# A minibinder against a DUF11 domain

How does a small protein grip a surface built largely of β-strands? Backbone groups along a strand need hydrogen-bond partners, while the side chains form a patchwork of greasy and charged spots, each with its own demands. We face that problem with a DUF11 domain-containing protein from Limimaricola cinnabarinus and an 82-residue minibinder. Every structure and binding outcome here is computed, and none is measured.

The target: MGTSEGTANEGFPGDRLSYRIEVINAGTEPVTDIAIFDRTPPYTALDAAPANPVALATGVTCNVATPAPAGYSGPLNWTCTGALSPGDHGSVVFVVEIVP

The starting binder: QKKKKNPLPLPKKGPIVVKVDDSEDIVYAFPDEDKKDADKLSEELLELMEKILEDLNLKASLVTFKAGDKYYIEFSISPVLR

Predicted complex (target, then binder):
Amino acid sequence: MGTSEGTANEGFPGDRLSYRIEVINAGTEPVTDIAIFDRTPPYTALDAAPANPVALATGVTCNVATPAPAGYSGPLNWTCTGALSPGDHGSVVFVVEIVP
Amino acid sequence: QKKKKNPLPLPKKGPIVVKVDDSEDIVYAFPDEDKKDADKLSEELLELMEKILEDLNLKASLVTFKAGDKYYIEFSISPVLR
């Protein structure tokens, strides 16, 4: 029953959406050369520049590869250095505002 | 498995779990590939996927990484609105 037309695609100008990308090494080997790729959704812009640098985990630091100030819309990239050990995890976050 | 996903063509699970809220991972491995090529492919795929996912109110996140002697590209698909 519950049709798709009534509940999808809601968002009002000025609303904020927060996205957290969590990376977990569930394997048995160190993971290196981590890069994280995302984009601001359509009709949104960054509320603020994302944290930079990000201490993703012990020994793993991520930098925002492309300048992304408040008001920016488009690709978001973090380039990370170091080795994420088995069992370790961390996340990067960006917050957007819905714009007209 | 999330109800919103099509059947995956790749049965393998990667060494990394990428989560955006309650999203499910899709993993593809590129053995012995140049990191620069994998990163560029990930940027292009993300842009293409956004165009495809827009009408479904979904977005994608991608992570590239090296484990052992292989490079991986891992996808996470999640709702734009929560």

In the starting model, the binder's first and third strands pair with target backbone, and its first helix lies across target F37 and R39. All mutations are in the binder, and each variant is built on the best design so far and compared with it.

## The strands and their flanking loops

We begin with K35F/D39S/K59R, whose predicted hold on the target is neither firmer nor looser. In the helix, F35 gives up the lysine's contact with target D33, and S39 only grazes target F37. On the third strand, R59 keeps the salt bridge to target D38 and the contact with target Y19, though it leaves target P41. We keep the starting design.

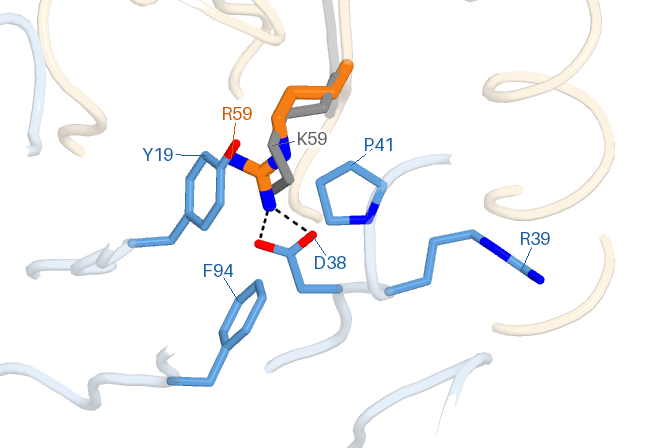
K59R beside target Y19, D38 and P41, with the old side chain gray, the new one orange and target residues blue. Only one of the repeated predictions is pictured each time, with dashes for its possible hydrogen bonds; the description keeps to bonds found in a majority of the models.

With V17H/E54K, predicted affinity stays where it was. Binder position 17 bonds to target I24 through its backbone, which histidine can do as well as valine. In the helix, K54 retains only a trace of the glutamate's contact with target P42, at no evident cost.

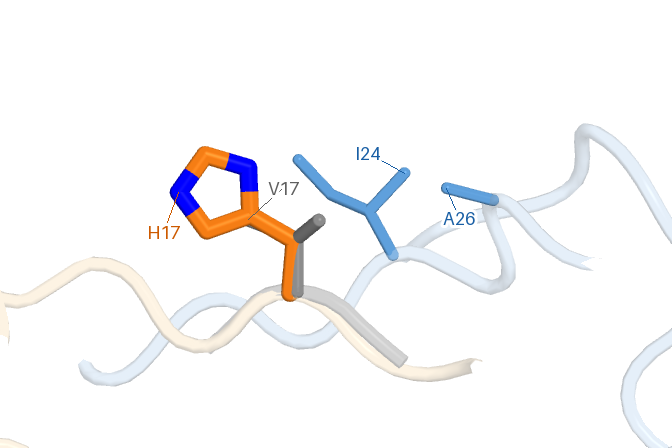
V17H near target I24 and A26.

The predicted consequence of V17D/K35F/A67V is preserved binding. Aspartate also keeps the backbone bond to target I24, so this position seems tolerant. F35 again leaves target D33. On the third strand, V67 settles against target E29, while binder G68 loses its hydrogen bond to that residue.

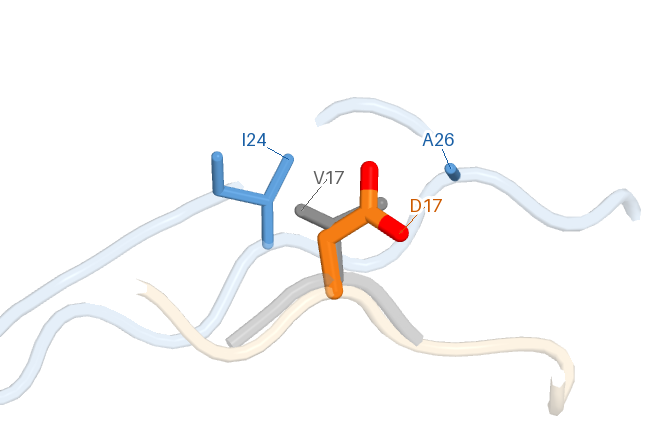
V17D with target I24 and A26.

For E50D/N57G/L81P, the computed result is parity. The shorter helix acid, D50, still forms a salt bridge with target R39, and loop position 57 has no lasting contact either way. Near the binder's tail, P81 trades target N9, E10 and L17 for target Y19, and the neighbouring residues lose their hydrogen bonds to the target. The tail can apparently rearrange cheaply.

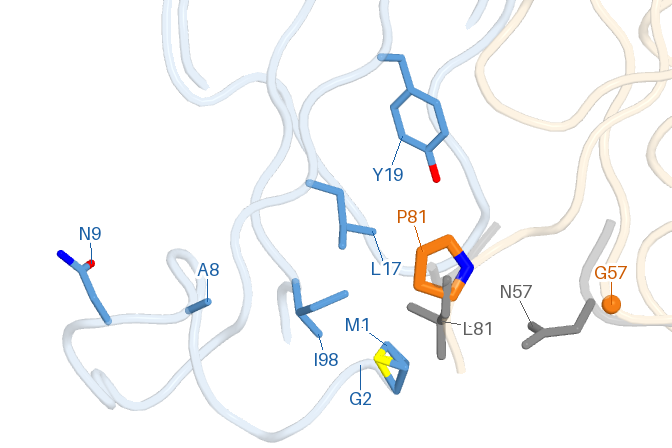
L81P and N57G, shown with target residues including N9, L17 and Y19.

The binder with K59R/A67H is expected to match the starting design. Arginine again takes over the lysine's pairing with target D38, as one positive side chain can for another. H67 leans on target E29 and binder G68 loses its bond there, much as with valine. None of these mutations is retained yet.

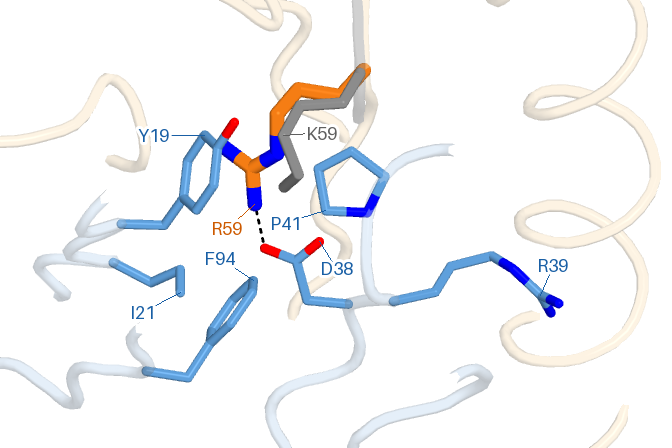
K59R among target Y19, D38 and P41.

G14I/K59R/L62I makes the binder more potent in predicted binding. On the first strand, I14 brushes target A26 and G27, where glycine had no stable contact. I62 keeps the leucine's backbone bond and packing with target F37, R59 pairs with target D38, and binder V63 now reaches target V23.

Since K59R has appeared in two ties, the isoleucines may matter more: β-branched residues suit strands and could steady them. No variant separates these effects, and all three mutations go forward in the new best design so far.

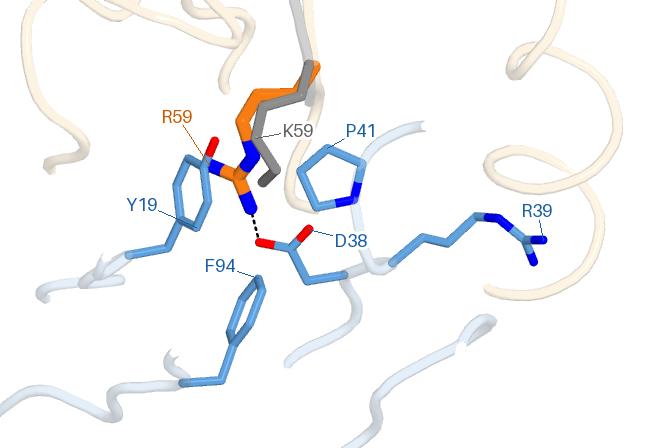
K59R facing target Y19, D38 and P41.

## Around the target's D38 and the first binder strand

Against that design, D39N/E47K/R59E has a looser predicted hold. In the helix, N39 stays on target F37, while K47 loses a faint contact with target R39. E59 abandons target Y19 and D38, plausibly because an acid now faces an acid. The binder repositions, and its P15 loses backbone bonds to target A26 and G27. Binder K13 picks up a salt bridge to target D38, evidently without making up the loss.

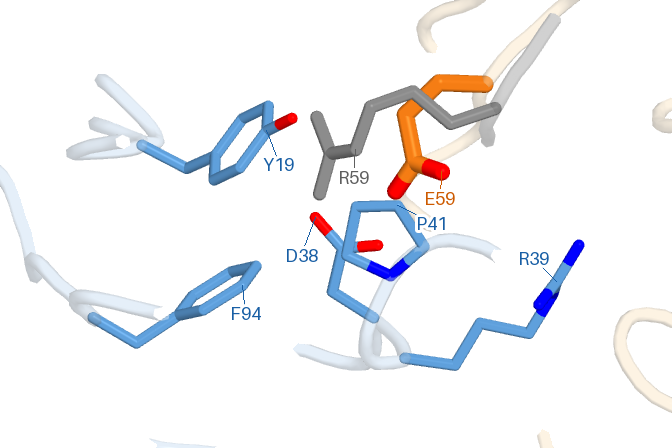
R59E with target Y19, D38 and P41.

With V20T/R59A/A60V, modelled affinity falls. Alanine has neither the reach nor the charge to engage target Y19 and D38. The more polar T20 loses the valine's loop contact with target I21, while V60 stays at the fringe of target F37 and D38. The binder again moves, and either lost contact could contribute.

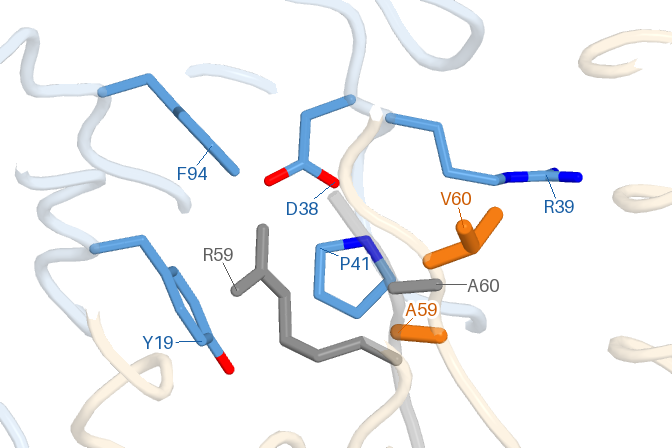
R59A and A60V near target Y19, D38 and P41.

P15L/E50N leaves predicted binding intact. The binder resettles, and its first strand loses backbone bonds to target E22, I24, A26 and G27, which suggests that this pairing is dispensable. Neutral N50 rests against target R39 without a salt bridge, but binder E47 supplies one instead. We keep neither mutation.

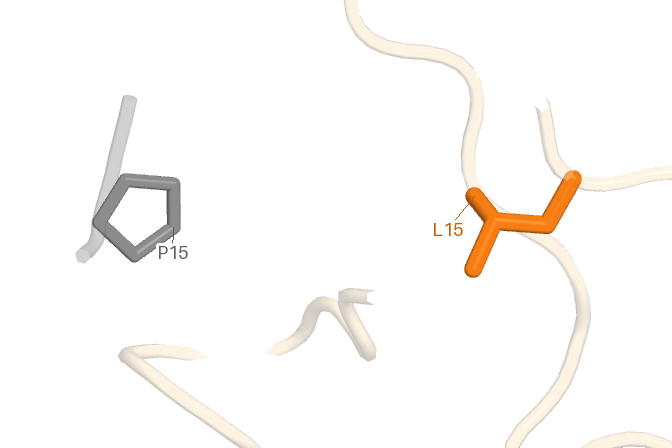
P15L, with the old binder laid onto the new pose and no target residue close enough to draw.

For R59N/F65N, the prediction is a loss. N59 hardly reaches target Y19 and forms no salt bridge with target D38. On the same strand, N65 still touches target V31 and I34, but a small polar amide is probably a poorer partner for them than an aromatic ring. The binder also shifts, and we cannot apportion the blame.

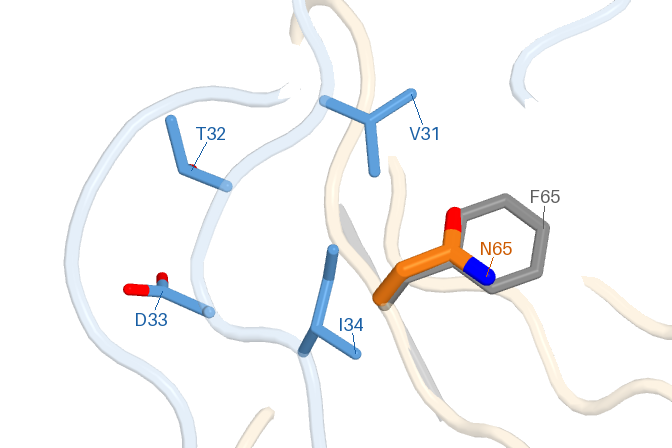
F65N beside target V31 and I34.

## The helix and the strand beside it

The E50D/E54Q binder is predicted to equal the best design so far. D50 preserves the salt bridge to target R39, and Q54 lies against target P42 as the glutamate did. Proline offers a nonpolar surface, so there is little reason for that contact to need a charge.

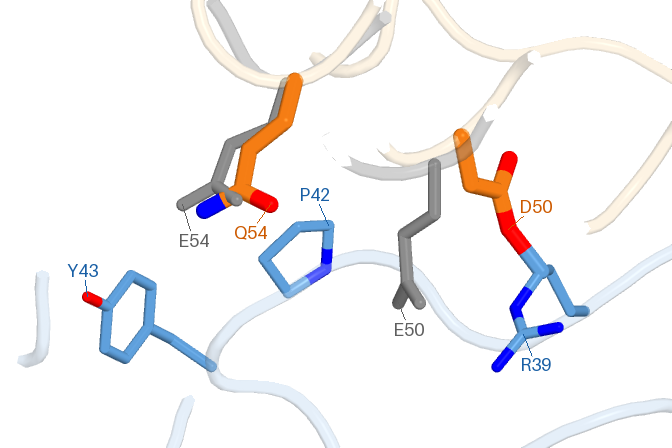
E50D and E54Q with target R39, P42 and Y43.

K35R/D39L raises the binder's predicted potency. Where lysine merely touched target D33, R35 forms a salt bridge, a natural use of its guanidinium group. You might expect L39 to cover target F37, but it makes no lasting contact, and binder S42, E43 and L46 lose that ring too. The salt bridge is a plausible cause, although the contacts explain the gain only partly. Both mutations are carried forward.

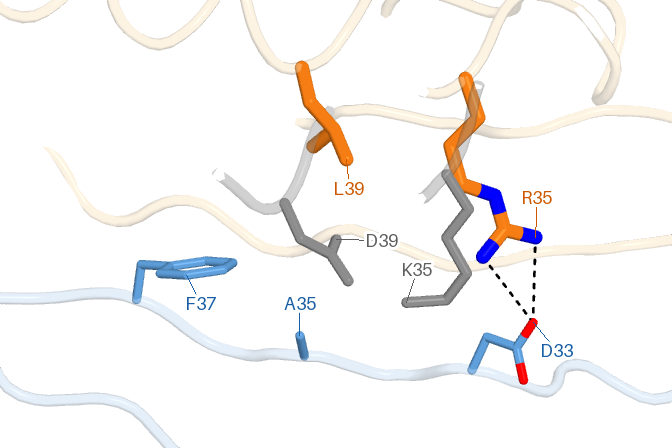
K35R and D39L near target D33, A35 and F37.

E50N/T64A gives a firmer computed hold. N50 replaces the salt bridge to target R39 with simple packing, and on the third strand A64 keeps the threonine's backbone bond to target A35. As the binder adjusts, its L39 and S42 meet target F37 and its V18 meets target V23, while its P15 lets go of target A26 and G27.

Perhaps the smaller alanine gives the helix room to settle onto the aromatic ring. E50N appeared earlier in a tie, but in another background, so neither mutation gets sole credit. This becomes the best design so far.

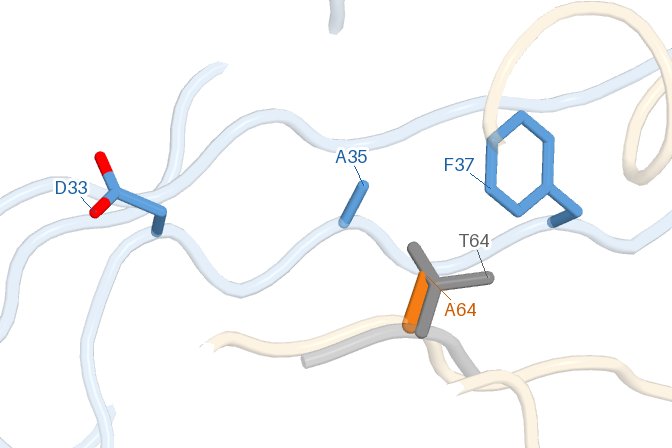
T64A with target D33, A35 and F37.

## The binder's ends and first strand

With Q1L/K5N, expected affinity is unchanged. Both positions lie in the binder's N-terminal loop, with no persistent target contact before or after. The modelled placement moves, but neither the added grease nor the lost charge has an evident effect.

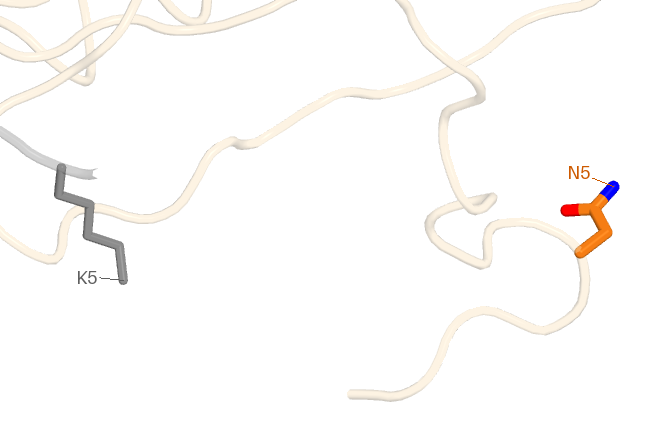
K5N, with the old binder overlaid on the new pose and no target residue near enough to show.

The predicted consequence of L10K/V17A/A60V is preserved binding, again with some repositioning. Loop position 10 stays clear of the target, A17 loses the valine's glancing contacts with target I24 and A26, and V60 skims target D38 as alanine did. Its tolerance here hints that A60V was not the main problem in V20T/R59A/A60V.

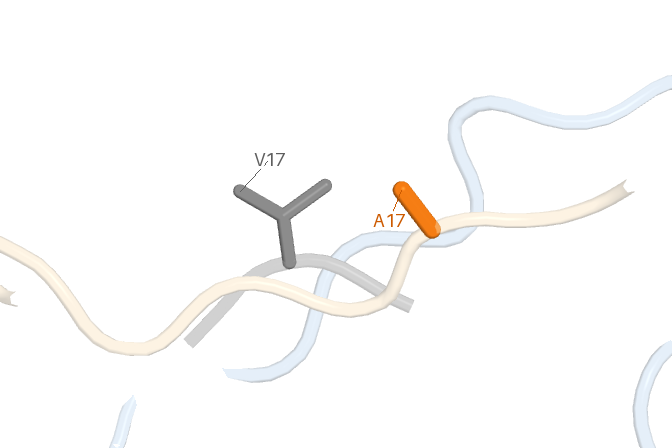
V17A, with the old binder placed on the new pose and no target residue within drawing range.

For L10K/V80I, the calculation again gives parity. K10 finds no partner, and in the tail I80 reproduces the valine's backbone bond to target Y19 and its contact with target P41. Binder P15 regains its bonds to target A26 and G27 while binder V18 leaves target V23, an exchange with no net benefit.

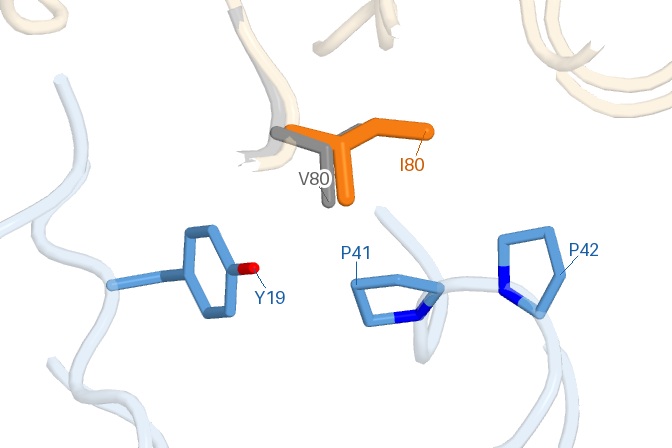
V80I beside target Y19, P41 and P42.

## The central contacts and the periphery

The R59H/V63A binder is predicted to fall far short of the best design so far. Histidine, shorter and usually neutral, hydrogen-bonds to target D38 but loses the salt bridge and the contact with target Y19. Binder S61 also loses its hydrogen bond to target D38. A63 only grazes target V23 and I36, which valine sat snugly against. Weakening a charge pair and a hydrophobic contact on the same strand could explain the size of the loss.

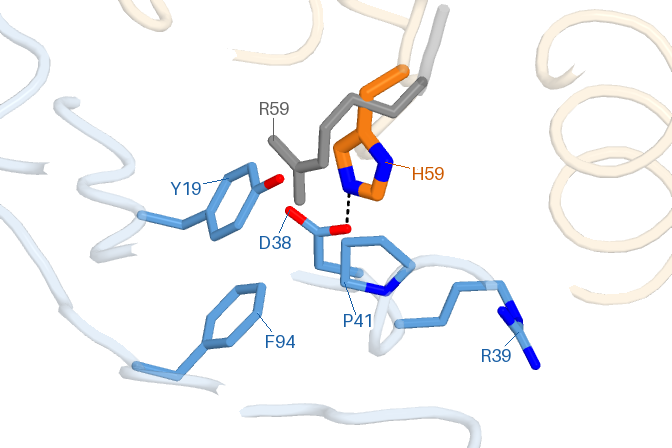
R59H among target Y19, D38 and R39.

S42W/A64Y makes the binder far less potent in predicted binding. Tryptophan might seem a good partner for target F37, yet W42 loses the contact that serine had. Y64 keeps the backbone bond to target A35, but the binder is displaced and its R35 separates from target D33. The likely reading is that this region cannot accommodate one or both large rings.

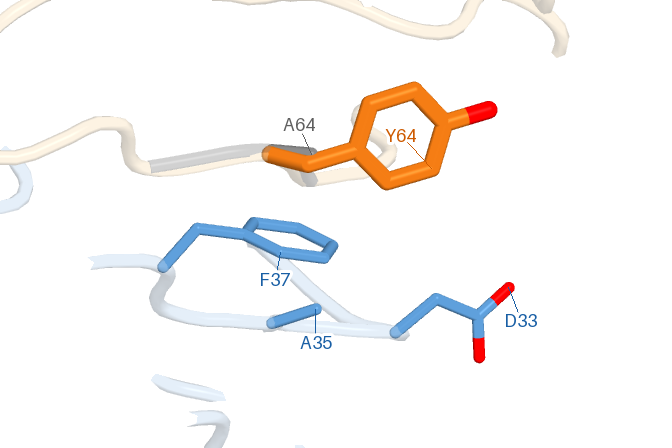
A64Y with target D33, A35 and F37.

L10K/K13L/S76G has a predicted hold that is neither firmer nor looser. These positions, in the N-terminal loop, first strand and fourth strand respectively, have no durable target contact in either form. The binder moves and its V18 leaves target V23, without an apparent penalty. We retain none of these mutations.

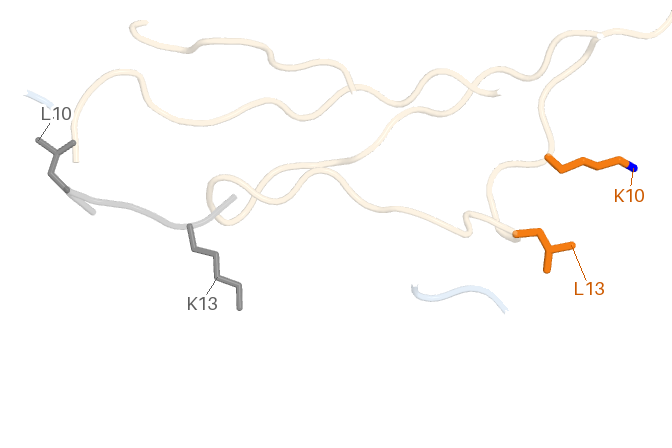
K13L and L10K, with the old binder superimposed on the new pose and no target residue close enough to appear.

## What this surface asks of a binder

The best design overall carries G14I/K35R/D39L/E50N/K59R/L62I/T64A. Its predicted binding is far better than that of the start, and its interface is modelled with confidence.

Its sequence: QKKKKNPLPLPKKIPIVVKVDDSEDIVYAFPDEDRKDALKLSEELLELMNKILEDLNLRASIVAFKAGDKYYIEFSISPVLR

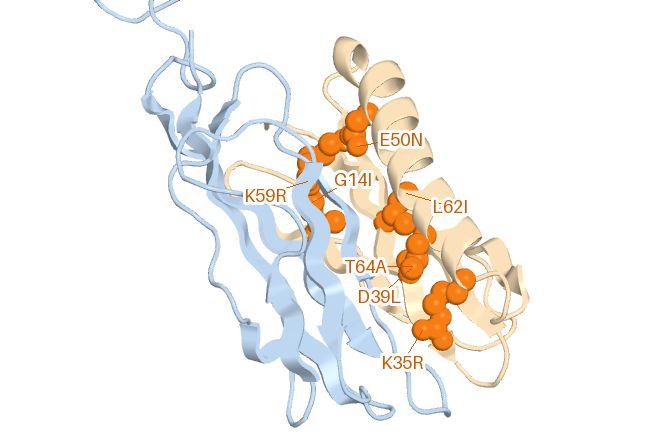
The whole final complex, with the target pale blue, the binder pale orange and side chains that differ from the start as orange spheres.

The predictions favor an interface centred on the binder's third strand, where I62, A64 and K66 make backbone bonds to target F37, A35 and T32. They favor hydrophobic side chains along it: I62 against target F37, V63 against target V23 and I36, and F65 against target V31 and I34. Binder position 59 suits a long positive residue, arginine or lysine, reaching target D38 and Y19, with binder S61 also bonding to that aspartate.

On the helix, the favored design pairs R35 with target D33 and E47 with target R39, so binder position 50 need not be acidic. Its L39, S42, E43 and L46 gather around target F37. The N-terminal loop, the tail and position 17 appear forgiving.

Because the mutations come in groups, the warnings are inferences. The predictions argue against acidic or shorter neutral residues at binder position 59, against shrinking V63 or making F65 polar, and against bulky aromatics at positions 42 and 64, where small side chains seem to let the binder sit close to the target.